The target is a fervidolysin-like N-terminal prodomain domain-containing protein from unclassified Zetaproteobacteria.

Target sequence, possibly one domain of the protein: MLSAGTSGKQFEANQLLVQFSADIPATKARAAIIAQGGRVVREIKAMQVYHVLLPVGNSLMDELERYRRIRGVIFAEASYRRPVRNSNVRE

Starting antibody Fv, numbered sequentially along each chain: VH: EVQLVESGAEVKKPGSSVKVSCKASGGSFSNFLYSWVRQAPGQGLEWMGGINLLFGSINYAQKFQGRVTITADRSTSTVYMELSGLRSEDTAVYYCARPKDLGDPTGMELWGRGTLVTVSS VL: QSVLTQPPSASGTPGQRVTISCSGSSSYIEYNYVYWYQQLPGTAPKLLIYRDNKRPSGVPDRFSGSKSGTSASLAISGLRSEDEADYYCATYSAYHRLQVFGGGTKLTVL

Predicted complex (target, then binder):
């Protein structure tokens, strides 16, 4: 699934990457994501990172702000199916 | 074990720029939050900004927004900090720092030795 | 001026217990982990306490951290002359996407 966006547009196909503190059990992390209306589509256990599919119609920026407020969340960032080029990181 | 190897001391004129490097040697480079922290003589530690190579995200302290640029080069396992418009109050030791491992992604357990940047006329 | 407040100095005599406080808003202290760093003269900072109250390998158990509400504390028991250093609290705020240090506390061992 491909998606693209500009500020103010909703991305139904976009995923979030959400990282929880190591002290938060996976059951609690998944419950917190479900409470936000997200769906966990992948878990990277070694880093406590969850790929979260967002509900249809929700603003990406609003979702990021909501996830960043969850107790135990360390990072929440957008995850695009096509990586957005970051000019600050050379490959 | 990973070491953070910083570039050598620099003497710069007011108004110029400096670019300090930080190489992750002897271990994993990617997936960590690399922070730049400075300390002026006799002063406290001051976080300048960081680059999270797991997410590709960059954030700067507001005081340095517009003057600092943090970059990374995966092929050389090196993170850079460039500070422009140098003034005498930018004279400081500049540290890079990151977590030791992925168990705690925000703690700064590994530190470079520090790079002294002196800004003088 | 830092969003994390520490006393600028603290003192004690060998063998005593000293505490160093760190306070801030909920978005910096209460909802995020607090870290403590020791900086001996002329050296890079050393991580002393992580995730509020945990010690890295090699840090003696006479160093301890605690947190209640918007206040965190570093305690040093059995104070030694080599503990004379600067101590910084720090936190990462996921909400602000920033790391911050307190202003630092110079500990003098009398």

All structures and binding effects described here come from computer prediction, not from laboratory measurement.

## Design 1

Mutating heavy-chain isoleucine 51 to valine and light-chain tyrosine 33 to arginine is disfavored by the calculation. Ile51 only grazes target Asn88 and Val89, whereas Tyr33, in CDR-L1, hydrogen-bonds to target Ser21 and Asp23. The variant has no reliable pose, so neither mutation can be singled out.

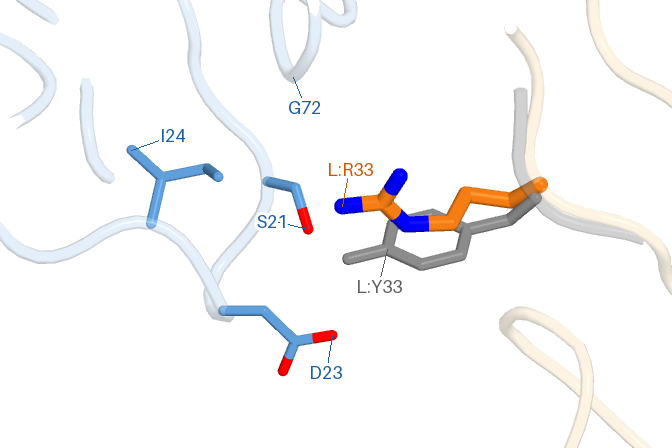
Light-chain tyrosine 33 to arginine, overlaid on the parent pose near target Ser21 and Asp23, with the old side chain gray, the new one orange and target residues blue. These views use one predicted model apiece and draw its polar contacts as dashes; the text goes by what most predictions agree on, which may be fewer bonds.

## Design 2

Heavy-chain glycine 103 to asparagine makes no appreciable difference to the calculation. Both residues merely brush target Ala22, so this CDR-H3 position appears to accept a side chain without using it.

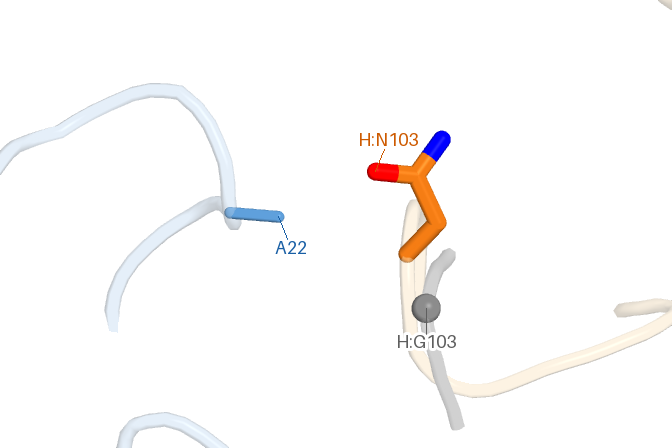
Heavy-chain glycine 103 to asparagine, beside target Ala22.

## Design 3

Light-chain alanine 94 to glycine, paired with arginine 97 to valine, is disfavored. In the parent's CDR-L3, Ala94 rests on target Ile74, and Arg97 lies against target Arg68 despite their like charges. Lost packing may outweigh any relief of repulsion, but the variant's placement is too uncertain to tell.

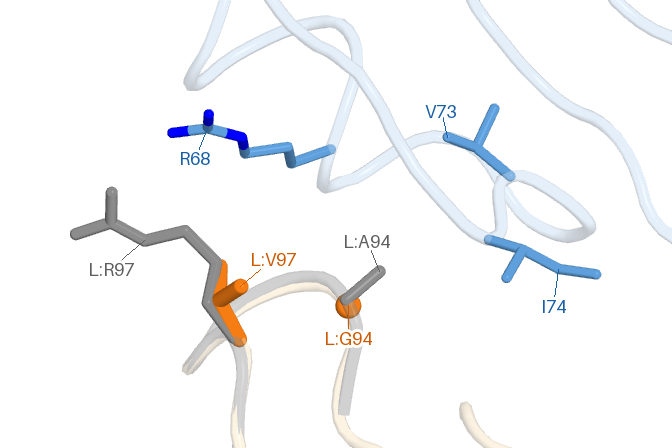
Light-chain alanine 94 to glycine and arginine 97 to valine, overlaid on the parent pose near target Arg68, Val73 and Ile74.

## Design 4

Changing heavy-chain asparagine 52 to aspartate and leucine 102 to phenylalanine is disfavored too. Asn52, in CDR-H2, sits against target Phe75, and Leu102, in CDR-H3, against target Met47. A charge beside the ring or extra bulk beside the methionine could be responsible, though no dependable pose emerges.

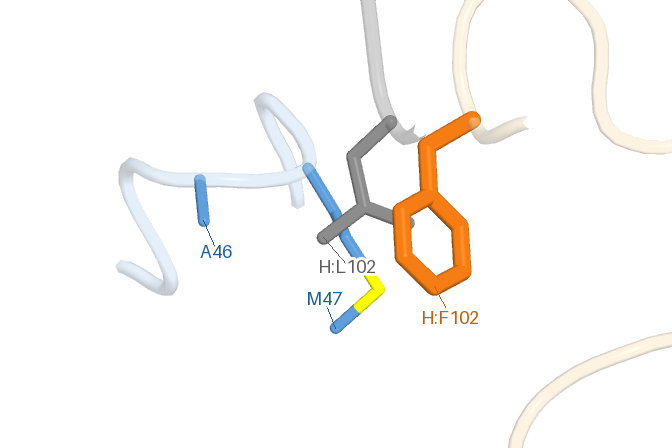
Heavy-chain leucine 102 to phenylalanine, near target Ala46 and Met47.

## Design 5

The calculation is indifferent to light-chain tyrosine 92 to phenylalanine. Either ring packs against target Ile74 and Phe75, suggesting that the hydroxyl adds little at this CDR-L3 position.

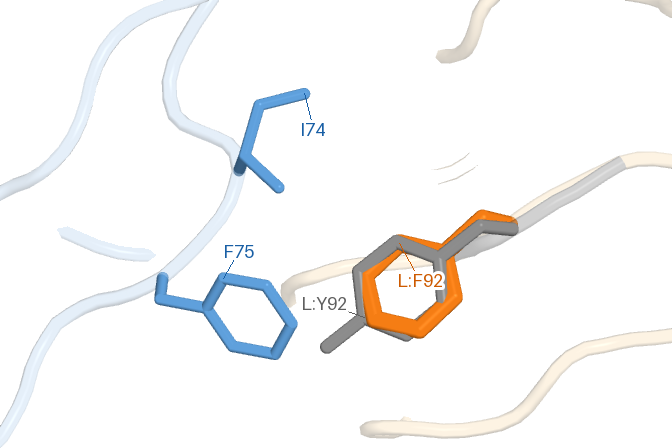
Light-chain tyrosine 92 to phenylalanine, with target Ile74 and Phe75.

## Design 6

Light-chain glutamate 30 to glycine with tyrosine 31 to glycine is disfavored. Glu30 scarcely reaches target Arg71 and Tyr31 has no stable contact, so the contacts do not explain the result. The variant cannot be placed confidently; two adjacent glycines may loosen CDR-L1.

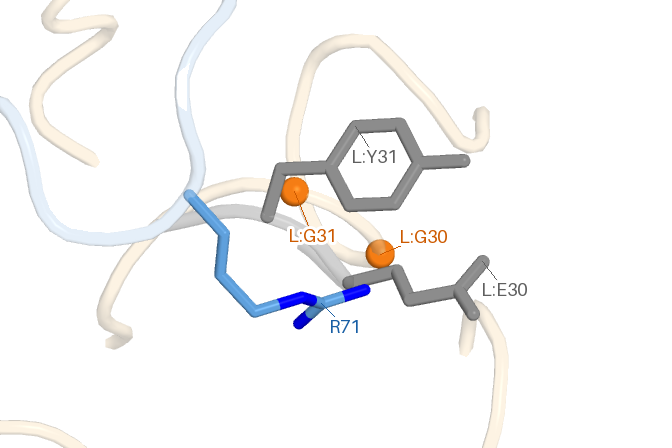
Light-chain glutamate 30 to glycine and tyrosine 31 to glycine, overlaid on the parent pose near target Arg71.

## Design 7

Light-chain alanine 94 to serine is favored by the calculation and gives the new parent sequence. Serine keeps alanine's packing on target Ile74 and adds hydrogen bonds to the backbone of target Arg68 and Val73. Its small hydroxyl seems well placed to satisfy these polar groups, outweighing the loss of contact between heavy-chain Asn52 and target Phe75.

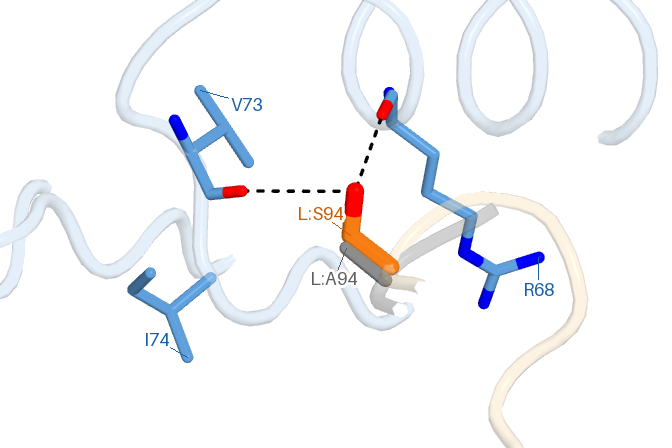
Light-chain alanine 94 to serine, among target Arg68, Val73 and Ile74.

## Design 8

Heavy-chain leucine 54 to glycine plus glycine 56 to phenylalanine is strongly disfavored. In the parent's CDR-H2, Leu54 covers target Met47 and the Gly56 backbone hydrogen-bonds to target Asn86. No trustworthy pose results. Removing a hydrophobic contact and forcing a ring into a glycine position are both plausible causes.

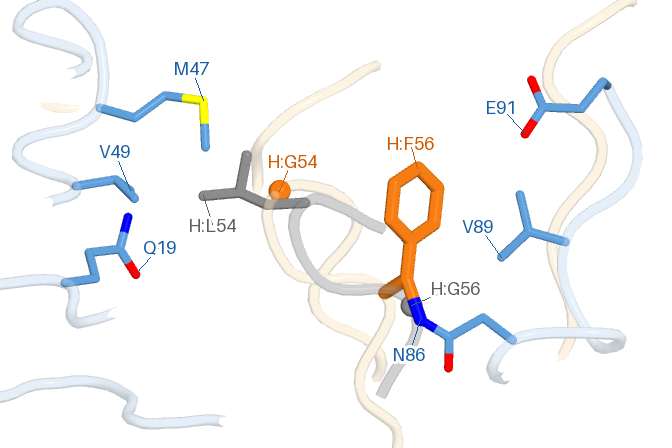
Heavy-chain leucine 54 to glycine and glycine 56 to phenylalanine, with target residues including Met47 and Asn86.

## Design 9

Heavy-chain glycine 103 to lysine is neutral, and the parent sequence stands. Like glycine and asparagine, lysine only skims target Ala22, and its charge finds no partner on the target.

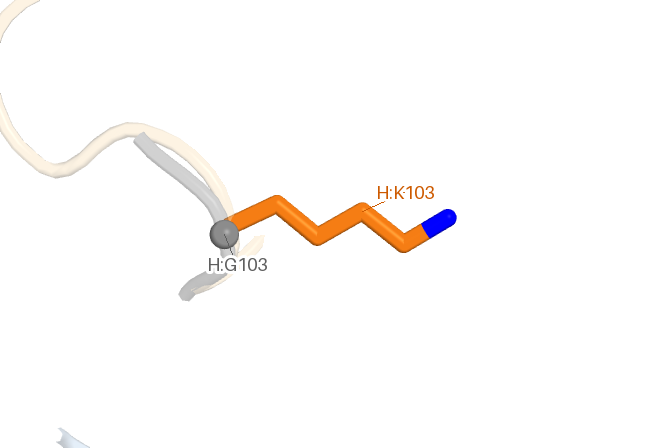
Heavy-chain glycine 103 to lysine, with no target residue close enough to draw.

## Design 10

Light-chain glutamine 99 to phenylalanine is neither favored nor disfavored. This CDR-L3 position makes no lasting target contact with either residue, so the added ring apparently has nothing there to cover.

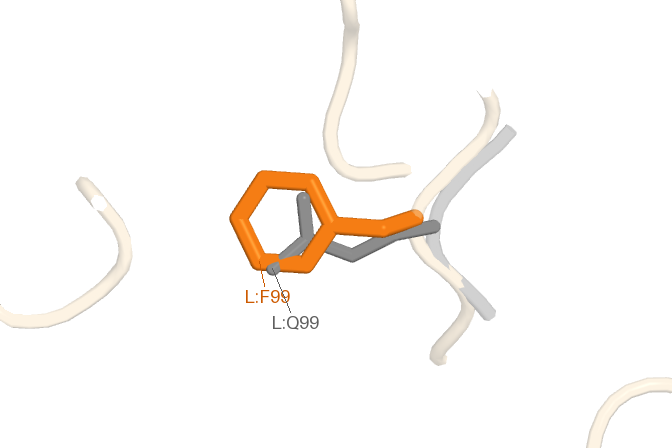
Light-chain glutamine 99 to phenylalanine, with no target residue in drawing range.

## Design 11

The calculation disfavors heavy-chain leucine 54 to proline. Proline still meets target Met47, while heavy-chain Asn52 regains target Phe75 and heavy-chain Leu53 picks up target Val89. These contacts do not account for the decline; proline may strain CDR-H2 or cover the methionine less fully.

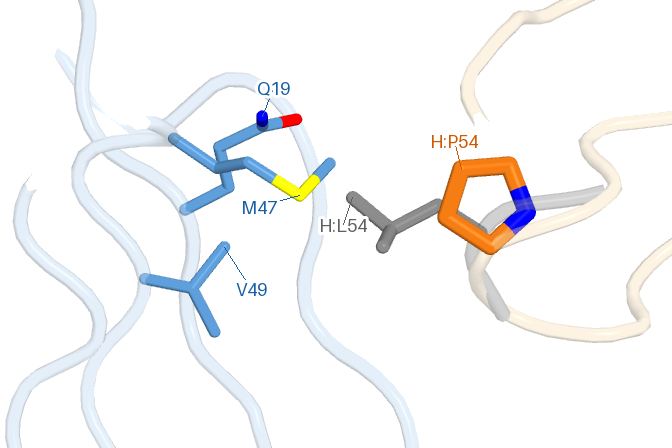
Heavy-chain leucine 54 to proline, near target Gln19, Met47 and Val49.

## Design 12

Heavy-chain leucine 102 to valine together with glycine 103 to lysine is favored, and both enter the parent sequence. Valine retains the packing on target Met47, and lysine lightly touches target Gln48 as well as Ala22. In the framework, heavy-chain Asp73 gains a salt bridge to target Arg90. Since Lys103 alone was neutral, the benefit probably comes from the more compact valine or from the combination.

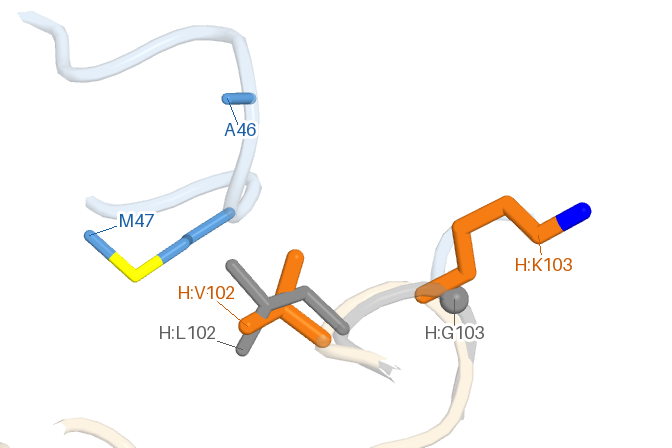
Heavy-chain leucine 102 to valine and glycine 103 to lysine, beside target Ala46 and Met47.

## Design 13

Light-chain tyrosine 95 to proline is heavily disfavored. From CDR-L3, tyrosine both packs against and hydrogen-bonds to Arg69 on a target helix. Proline keeps the packing but loses the hydrogen bond, and its constrained backbone may also suit the loop poorly.

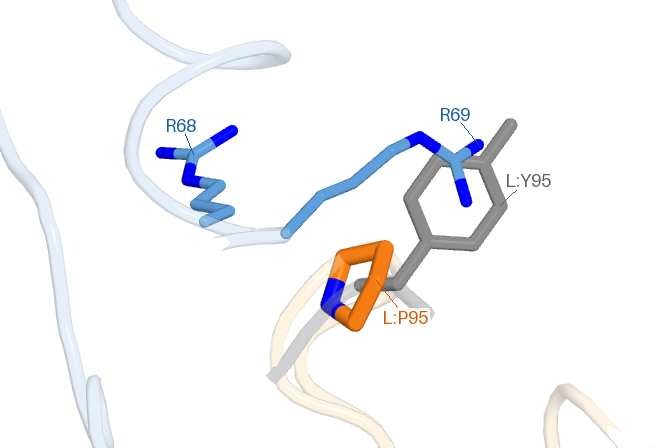
Light-chain tyrosine 95 to proline, facing target Arg68 and Arg69.

## Design 14

Combining heavy-chain isoleucine 51 to methionine with light-chain arginine 97 to tryptophan is strongly disfavored. Met51 packs on target Asn88 and Val89, which isoleucine hardly reached. Trp97 lies on target Phe75 instead of Arg68, ending the like-charge pairing, while heavy-chain Pro105 loses its contact with Phe75.

Other contacts appear, including a hydrogen bond from light-chain Tyr92 to the target Ile74 backbone. The large penalty therefore has no clear explanation, although crowding around Phe75 is possible.

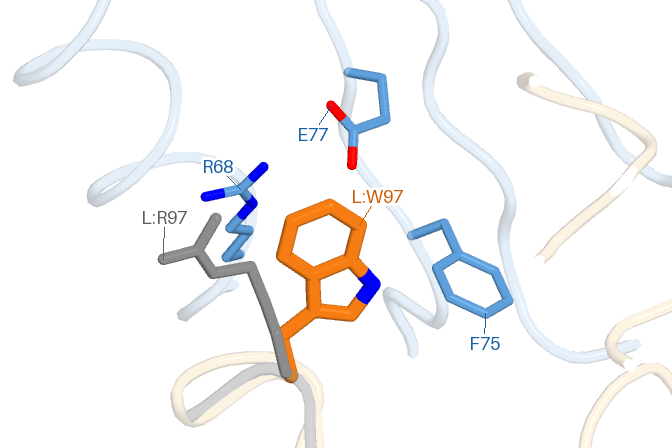
Light-chain arginine 97 to tryptophan, with target Arg68, Phe75 and Glu77.

## Design 15

The calculation strongly disfavors light-chain tyrosine 33 to threonine with tyrosine 92 to isoleucine. Threonine seems too short to keep the hydrogen bonds to target Ser21 and Asp23, and isoleucine holds target Phe75 but releases Ile74. Light-chain Ser94 also loses both hydrogen bonds to the target backbone. A few new packing contacts appear not to compensate, and the cost cannot be divided between the mutations.

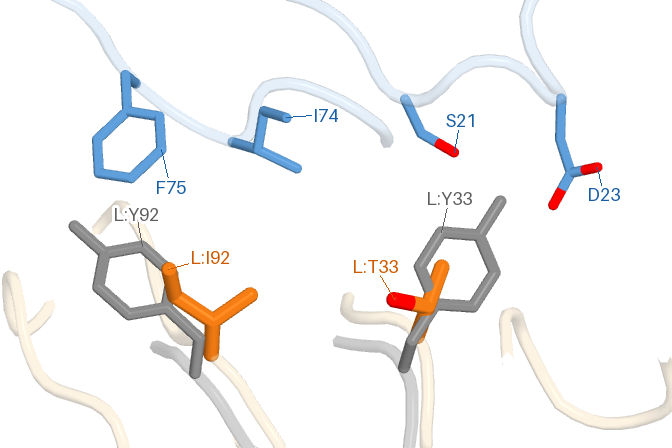
Light-chain tyrosine 33 to threonine and tyrosine 92 to isoleucine, with target Ser21, Asp23, Ile74 and Phe75.

## Design 16

Light-chain arginine 51 to glycine is sharply disfavored. Arginine reaches from CDR-L2 to pack against target Asp23 and form a salt bridge with it, whereas glycine makes no stable contact. This single mutation suggests that pairing the aspartate matters greatly to predicted binding.

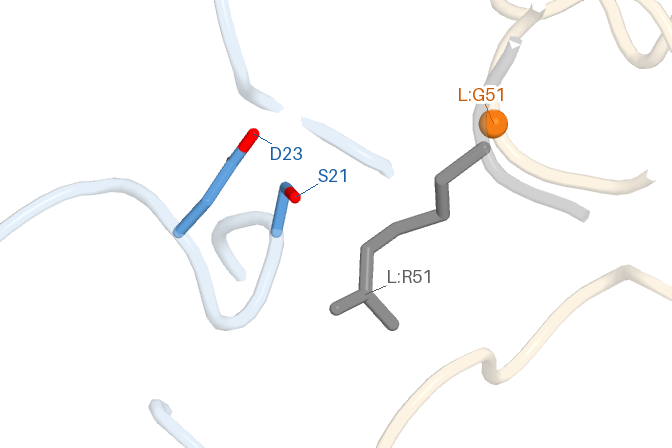
Light-chain arginine 51 to glycine, near target Ser21 and Asp23.

## Design 17

Light-chain tyrosine 92 to tryptophan is favored and joins the parent sequence. Tyrosine packs on target Ile74 and Phe75; tryptophan stays on Phe75 and hydrogen-bonds to the Ile74 backbone. The indole offers both an aromatic face and an NH donor, which may explain why it helps where phenylalanine made no difference.

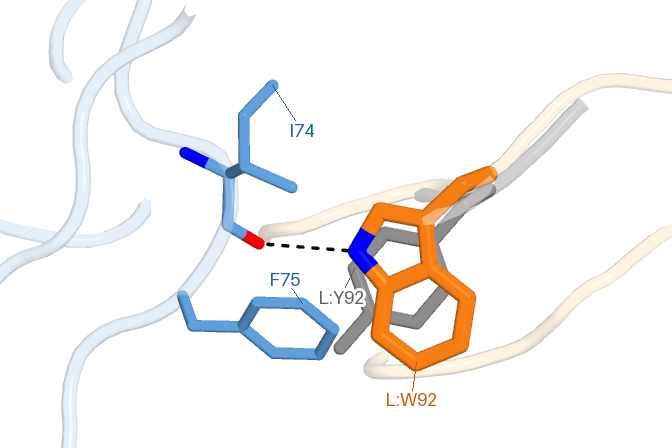
Light-chain tyrosine 92 to tryptophan, against target Ile74 and Phe75.

## Design 18

Heavy-chain aspartate 101 to serine leaves the calculation essentially unmoved and is not kept. Neither residue holds a contact with the target, so this CDR-H3 charge appears dispensable.

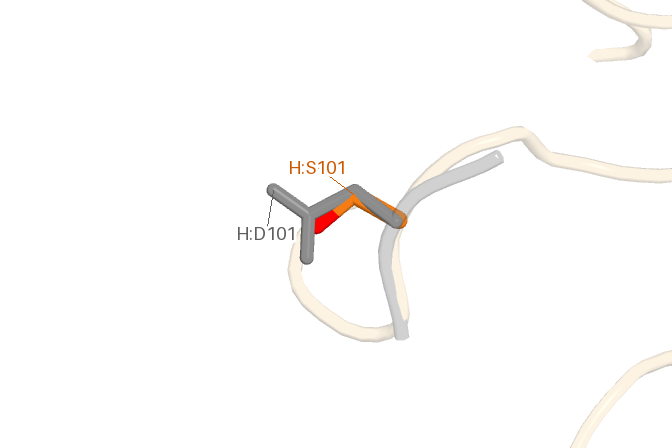
Heavy-chain aspartate 101 to serine, with no target residue near enough to show.

## The resulting sequence

Design 17 is the best overall, carrying heavy-chain Val102 and Lys103 and light-chain Trp92 and Ser94. The calculation favors it strongly over the start, and its interface is predicted with confidence.

Final sequence: VH: EVQLVESGAEVKKPGSSVKVSCKASGGSFSNFLYSWVRQAPGQGLEWMGGINLLFGSINYAQKFQGRVTITADRSTSTVYMELSGLRSEDTAVYYCARPKDVKDPTGMELWGRGTLVTVSS VL: QSVLTQPPSASGTPGQRVTISCSGSSSYIEYNYVYWYQQLPGTAPKLLIYRDNKRPSGVPDRFSGSKSGTSASLAISGLRSEDEADYYCATWSSYHRLQVFGGGTKLTVL

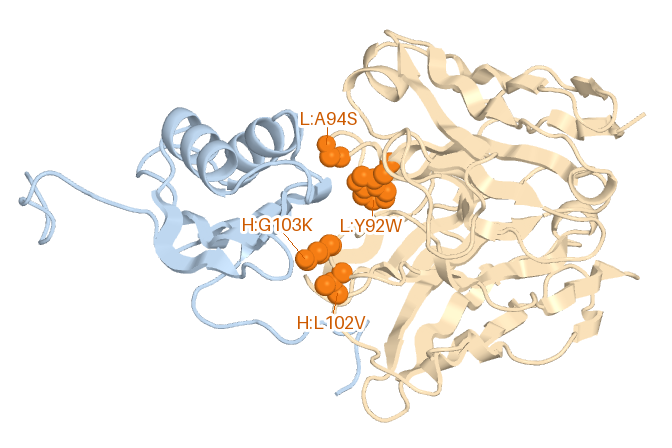
The whole final complex, with the target pale blue, the antibody pale orange and the side chains that differ from the start as orange spheres.

## What the predictions favor

Around target Ile74 and Phe75, the predictions favor hydrophobic packing combined with hydrogen bonds to the target backbone. That means an aromatic residue at light-chain 92, preferably tryptophan, and a small hydroxyl at light-chain 94. Heavy-chain Phe55, Pro105 and Thr106 also cover this strand surface, though they were never varied.

At target Asp23, they favor a long, positive side chain at light-chain 51, supported in the final model by light-chain Tyr33 and Lys54. Target Arg69 suits the ring and hydrogen bond of light-chain Tyr95. Target Met47 suits aliphatic side chains, with leucine at heavy-chain 54 and valine at 102, the latter tested only alongside Lys103.

The heavy-chain framework from Ile70 to Arg74 holds the target's C-terminal tail through backbone hydrogen bonds to Asn88 and Arg90 and a salt bridge to Glu91. Its importance is untested.

The predictions argue against proline at heavy-chain 54 or light-chain 95 and against removing light-chain Arg51. Designs that introduce glycines into the contact loops, or replace light-chain Tyr33 or Arg97, are also disfavored, although most involve paired mutations. Single mutations at heavy-chain 101 and 103 and light-chain 99, which have little or no target contact, offer no predicted gain.